The target was the mRNA interferase MazF from Actinomycetes: MTGDYGYSRGEVFRIKAPRDQRGHEQDGTRYAVIVQANHLLSLSTVLVAPTSTSSRETDFRPEVEVRGKTTRVLVEQTRAVDPGRLGESVGWLTGPEMAAVDQALKDVLGLP

The starting design was a 71-residue minibinder: HFTRESRREAYENLLVAFTEYYDAVRDLLERYERHGDPDDPETRRIIRLAREELEAAGAAIEHLEEALRNM

This is the structural model for those sequences.
């Protein structure tokens, strides 16, 4: 192994929704996009932005295609999660899609 | 729609996420600084990249803290 992880920036994973202490799950959001840099190894956590087909369109939720369906990346809900929560890899965002996600993150963070 | 309350909530969520990420990268850096072979090019690369990532994540955290303070 040359130090590559089993996940990379722009890769889309099925993610187990955490059962919160109230015992309910948010509807429909089962995928997340890796948004951290790809070059760090062995982290105890990974940054992911969830996707949702039921989310309202806004300027900062870029549309992407996952498993043949149009969805939106909820960049404002980016979370650090345990890599053990990553399930099936279901594909990759295209370069333009990932660029849109990068821009949306910068917009929410107030970065130039 | 995006309201001021929704923006504040987003900033608070992102601050938590980036802080947890920062801590994870710092832990990685510490492991390599303590246990890595300093003559190994891969060890040097990981240390350099982790330091760069900490600077970037730290800047994001500072921006989020400032934004929350000004709301």
């Amino acid at each position: 192994m040359t130090g590559d992880y089993g996940y990379s920036r722009g890769e889309v994973f099925r993610i187990k929704a955490p059962r919160d202490q109230r015992g309910h799950e948010q509807d429909g959001t089962r995928y997340a996009v890796i948004v951290q840099a790809n070059h760090l190894l062995s982290l105890s956590t990974v940054l992911v932005a969830p996707t949702s087909t039921s989310s309202r369109e806004t300027d900062f939720r870029p549309e992407v295609e996952v498993r043949g369906k149009t969805t939106r990346v909820l960049v404002e809900q980016t979370r650090a999660v345990d890599p053990g929560r990553l399930g099936e890899s279901v594909g990759w965002l295209t370069g333009p899609e990932m660029a849109a996600v990068d821009q949306a993150l910068k917009d929410v963070l107030g970065l130039p | 729609h995006f309201t001021r309350e929704s923006r504040r909530e987003a900033y608070e969520n992102l601050l938590v996420a980036f802080t947890e990420y920062y801590d994870a990268v710092r832990d990685l850096l510490e492991r390599y600084e303590r246990h890595g072979d300093p003559d190994d090019p891969e060890t040097r690369r990981i240390i350099r990249l982790a330091r760069e990532e900490l600077e970037a994540a730290g800047a994001a955290i500072e921006h989020l803290e400032e934004a929350l303070r000004n709301m």

The site on MazF combined hydrophobic residues (L40, L43, L47, F60, V108 and L109) with polar loop segments around N38, S44, R56 and E76. The binder laid helix 1 across this surface, with further contacts from helix 2 and its N-terminal loop. All structures and binding effects were computed rather than measured. Each variant was compared with the parent sequence, the best design up to that point, and only improvements were carried forward.

The first variant combined L14T and H63L. Binder L14 had packed against target E76, T78 and V108, and binder H63 against target L111. Predicted affinity declined from the parent sequence. The variant could not be placed reliably on MazF, so its contacts were unknown. A small polar threonine may have filled the leucine's space poorly, though H63L could also have contributed.

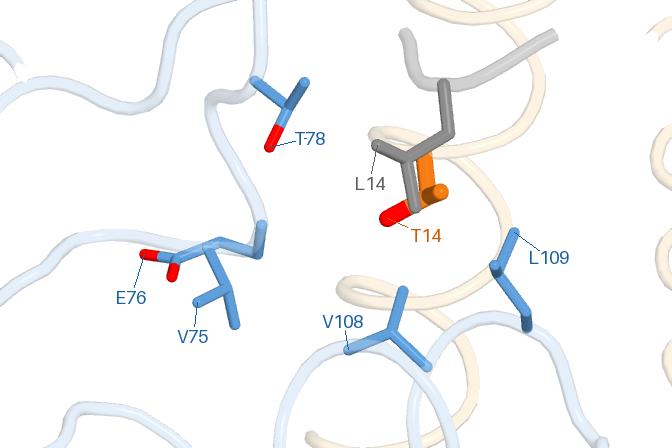
L14T near target E76, T78 and V108, with the old side chain gray, the new one orange and target residues blue. Throughout, dashed lines are the polar contacts of just the one model drawn; the discussion ignores those that don't recur across predictions.

E53K reversed the charge of a helix 2 residue that rested on target L40. Given this substitution, binding was expected to be essentially unaltered. The lysine only grazed target A37, H39 and L40, suggesting that charge mattered little here.

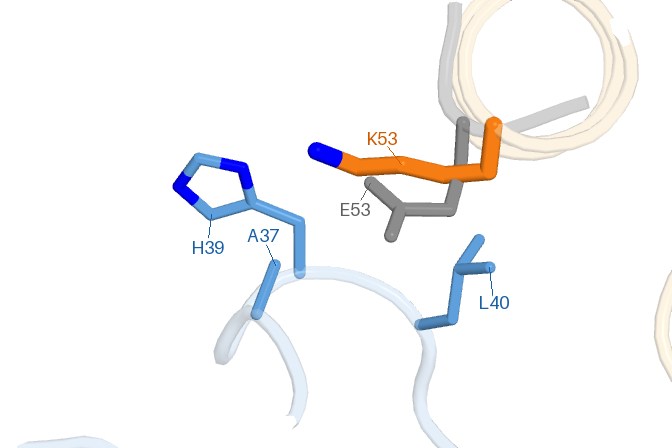
E53K beside target A37, H39 and L40.

E20H and Y21V changed neighbors on helix 1. E20 had brushed target T45 and A80, while Y21 lay against Q36, L43 and L47. The computed binding call was a loss. No dependable binding geometry emerged. Valine probably could not span the surface covered by tyrosine, although the substitutions were not tested separately.

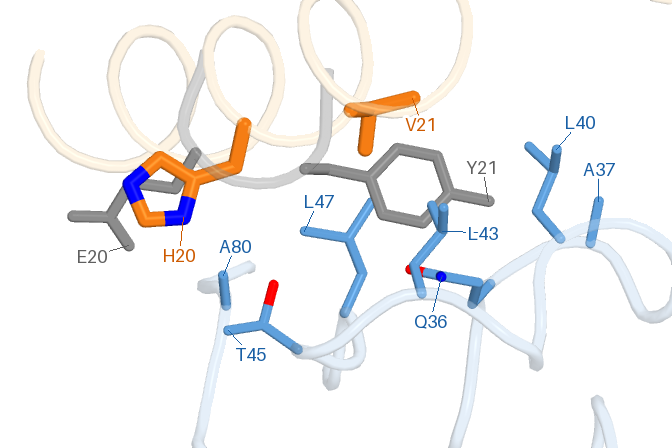
Y21V and E20H with target Q36, L43, T45, L47 and A80.

S6E and A24S were paired next on helix 1. S6 had no lasting target contact, and A24 sat against target T45. Predicted affinity improved, and both substitutions entered the parent sequence. E6 formed a salt bridge with target R56, while S24 kept the packing and hydrogen-bonded to S44 and T45, including their backbone. Each supplied a partner for polar loop groups, so either or both could explain the gain.

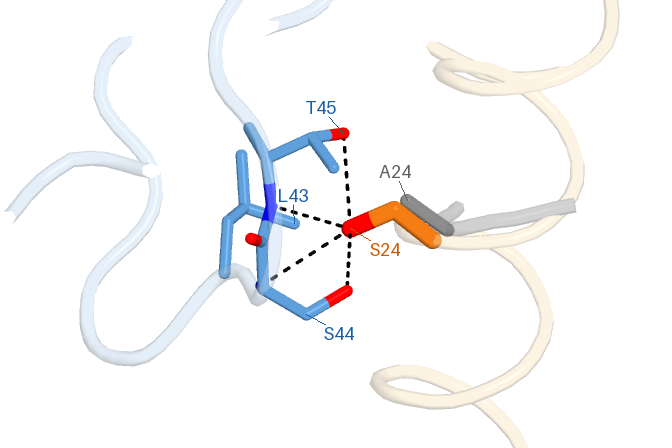
A24S beside target L43, S44 and T45.

Y11I replaced a helix 1 tyrosine that leaned on target V108 and L109. The expectation was for roughly unchanged binding. Isoleucine scarcely reached V108, but hydrogen bonds appeared from the binder's H1 backbone to target D59 and from binder R7 to the V108 backbone. These may have offset the lost packing.

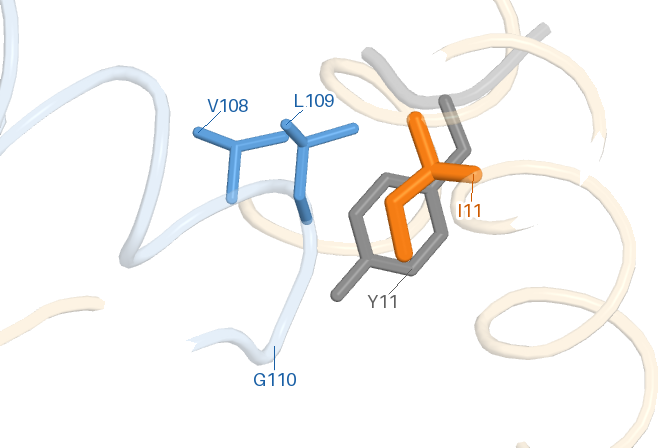
Y11I near target V108, L109 and G110.

N13V replaced the helix 1 asparagine that hydrogen-bonded to the backbone of target E76 and T78. The prediction was a loss of binding. Valine packed against target Q77 instead. Its side chain cannot form hydrogen bonds, so it probably left those backbone groups unsatisfied.

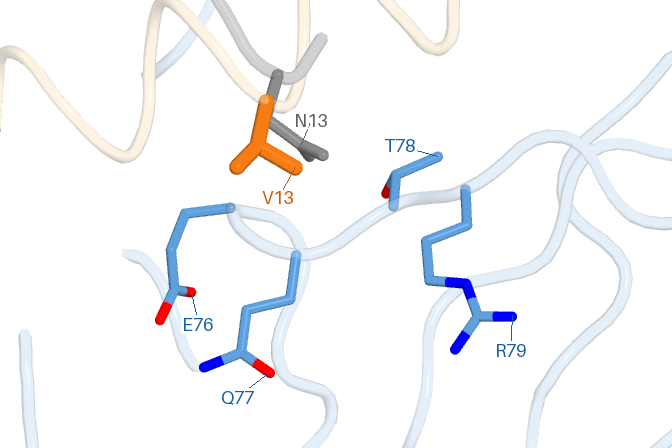
N13V alongside target E76, Q77 and T78.

F2M was combined with E66R. In the binder's N-terminal loop, F2 had touched target R56, T58, F60 and E76, whereas E66 on helix 2 made no persistent contact. Modelled affinity stayed near that of the parent sequence. Methionine retained only F60, which was perhaps the packing that mattered, and R66 remained unengaged.

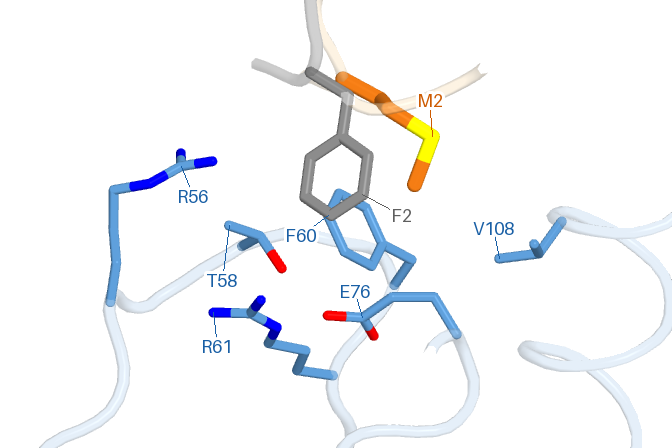
F2M among target R56, T58, F60 and E76.

E20L put a hydrophobic side chain where the binder's glutamate had skimmed target T45 and A80. Given E20L, binding was expected to stay about the same. Leucine settled against A80, but this apparently peripheral contact brought no clear benefit.

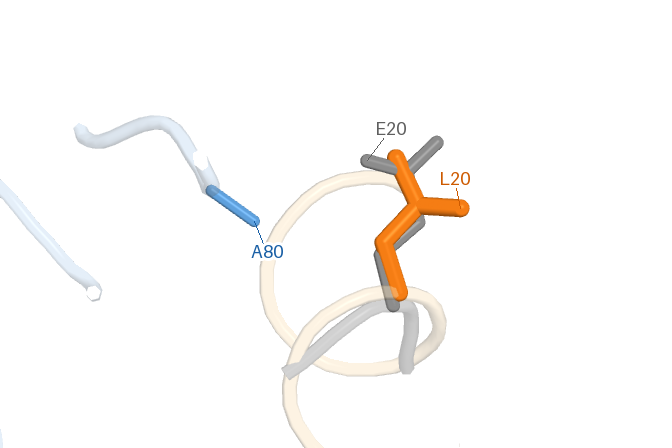
E20L next to target A80.

N13R and L14F enlarged adjacent helix 1 residues. N13 had bonded to the target backbone at E76 and T78, and L14 had packed against those residues and V108. The computed call was weaker binding. F14 additionally reached target L105 and L109, but R13 kept only the E76 bond, and the salt bridge from binder E6 to target R56 disappeared. The polar losses may have outweighed the added packing.

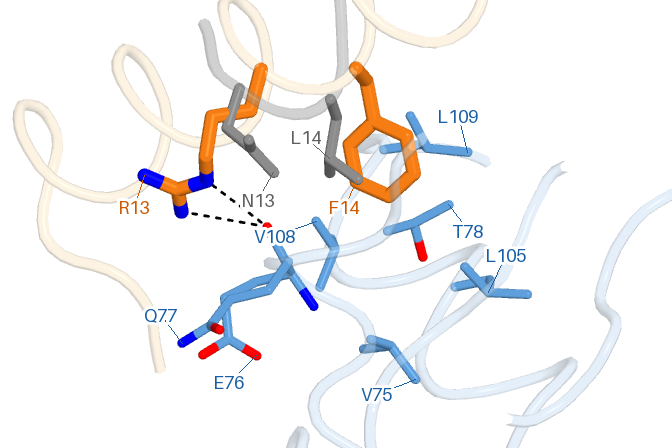
L14F and N13R with target E76, T78, L105, V108 and L109.

I46M altered a helix 2 residue in glancing contact with target L40. Predicted affinity showed no real departure from the parent sequence. M46 and binder L28 picked up target L41, while binder V25 and L49 let go of L40, suggesting an even trade of hydrophobic contacts.

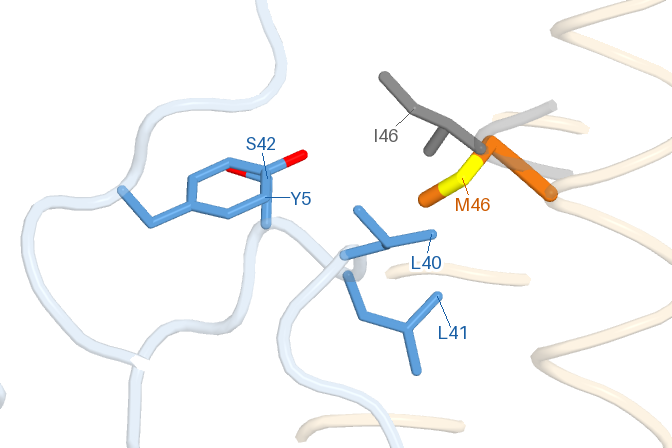
I46M near target L40, L41 and S42.

A60I enlarged a helix 2 alanine that only just reached target L109. Binding was expected to improve, and A60I joined the parent sequence. Isoleucine itself still made little contact, so its own interactions did not explain the result. The effect may have been indirect: among other shifts in packing, binder L14 gained contact with L109, and binder H63 hydrogen-bonded to that residue's backbone.

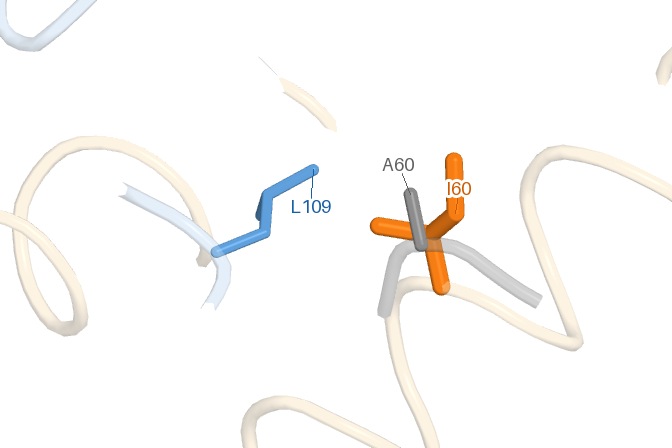
A60I beside target L109.

F2M was then paired with E53D. In this parent sequence, binder F2 lay against target F60 and V108, and binder E53 touched and hydrogen-bonded to target N38. The computed binding call was a gain, and both substitutions were kept. M2 and D53 made the same contacts as their predecessors, leaving the cause unclear. The shorter aspartate may have held N38 at less cost in flexibility, but neither substitution was tested alone.

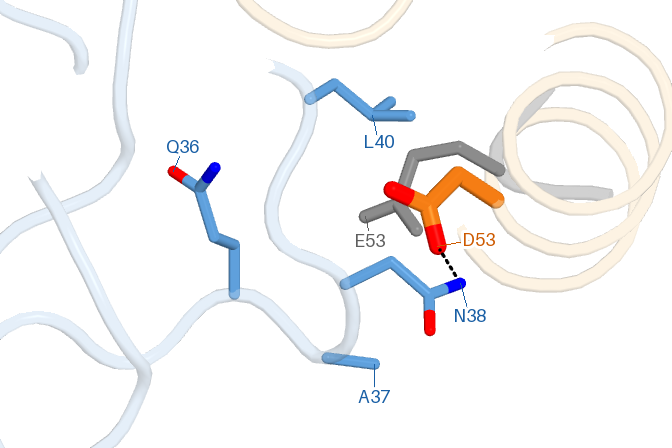
E53D near target Q36, A37, N38 and L40.

E20P changed the helix 1 glutamate at the fringe of target T45 and A80. Predicted affinity fell far below that of the parent sequence. Proline contacted A80, but binder L14 lost target T78, and binder S24 no longer packed on T45 or bonded to its backbone, though another hydrogen bond to T45 formed. Since leucine had been tolerated here, the likely cause was distortion of the helix by proline, which lacks a backbone amide hydrogen.

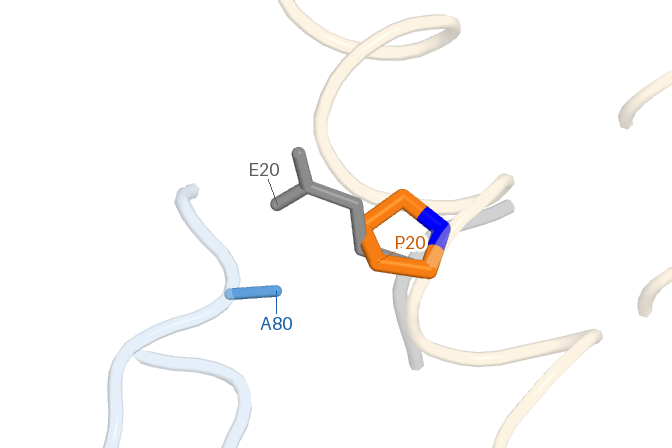
E20P next to target A80.

E6R and Y11N altered the binder glutamate paired with target R56 and the tyrosine resting on target L109. Given these substitutions, binding was expected to diminish. R6 put a positive charge near R56, and N11 hardly reached V108 or L109. Repulsion was a plausible cause, since isoleucine had earlier replaced Y11 at little cost, but a polar residue there may also have hurt.

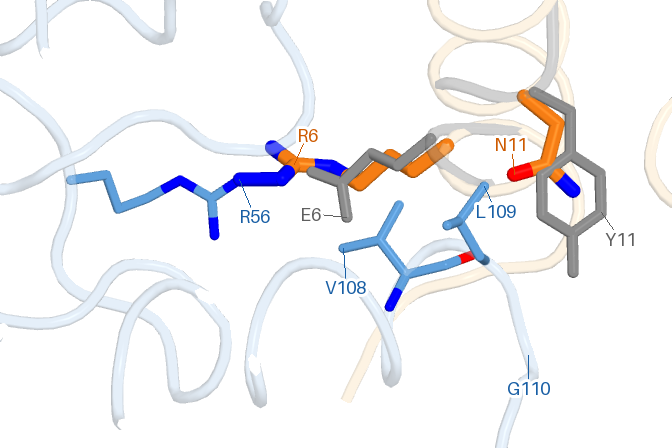
Y11N and E6R with target R56, V108 and L109.

N13M exchanged the binder amide bonded to the backbone of target E76 and T78 for a flexible thioether. The prediction was a large loss of binding. Like valine, methionine lay against target Q77 without those hydrogen bonds, supporting the inference that packing could not replace them.

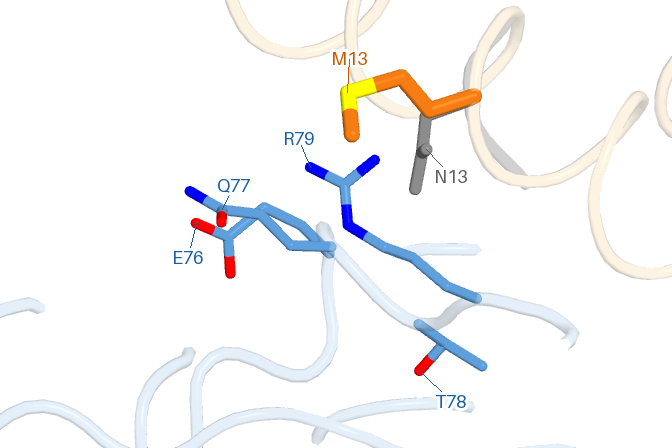
N13M alongside target E76, Q77 and T78.

Y21I was combined with L49F. Binder Y21 had covered target Q36, L43, V46 and L47, while L49 on helix 2 had touched N38 and L40 and bonded to N38 through its own backbone. Modelled affinity declined from the parent sequence. I21 kept V46 and L47 but traded Q36 and L43 for T45 and A80, and F49 moved from N38 to H39. Losing either the tyrosine's reach or the N38 bond could have been responsible.

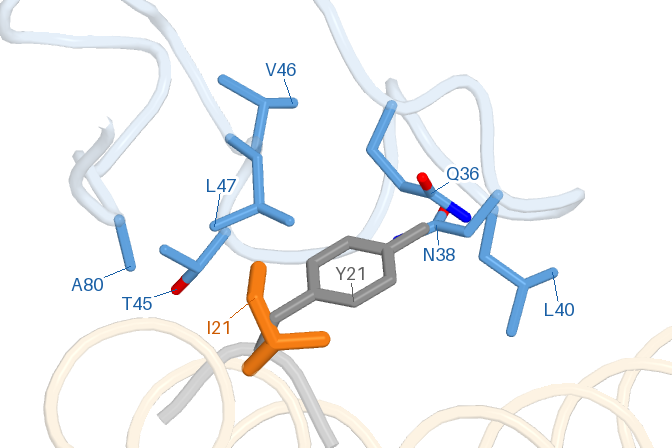
Y21I among target Q36, T45, V46, L47 and A80.

The best design overall carried F2M, S6E, A24S, E53D and A60I, and was predicted to bind far better than the start, with a confidently modelled interface: HMTREERREAYENLLVAFTEYYDSVRDLLERYERHGDPDDPETRRIIRLAREDLEAAGAIIEHLEEALRNM

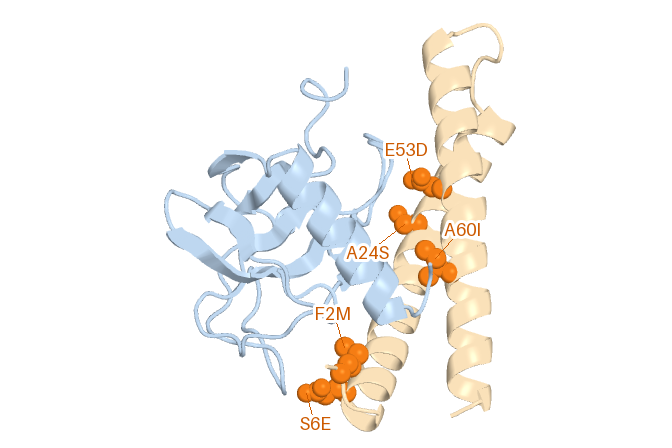
The final complex, with MazF pale blue, the binder pale orange and side chains that differ from the start as orange spheres.

Taken together, the predictions favored a binder whose first helix matched polar side chains to MazF's loops: asparagine at position 13 for the backbone of target E76 and T78 and, as a jointly tested pair, glutamate at 6 for R56 and serine at 24 for S44 and T45. They also supported keeping leucine at 14 against target L105 and L109 and tyrosine at 21 across Q36, L43 and L47, although those positions were changed only alongside others. On helix 2 they favored isoleucine at 60 near target L109, and aspartate at 53 beside N38 when accompanied by loop methionine 2 on F60. Binder positions 11, 20 and 46 accepted hydrophobic replacements without benefit. The changes to avoid, as modelled, were a hydrophobic residue at 13, proline at 20 within helix 1 and, probably, a positive charge facing target R56 or a smaller branched side chain at 21.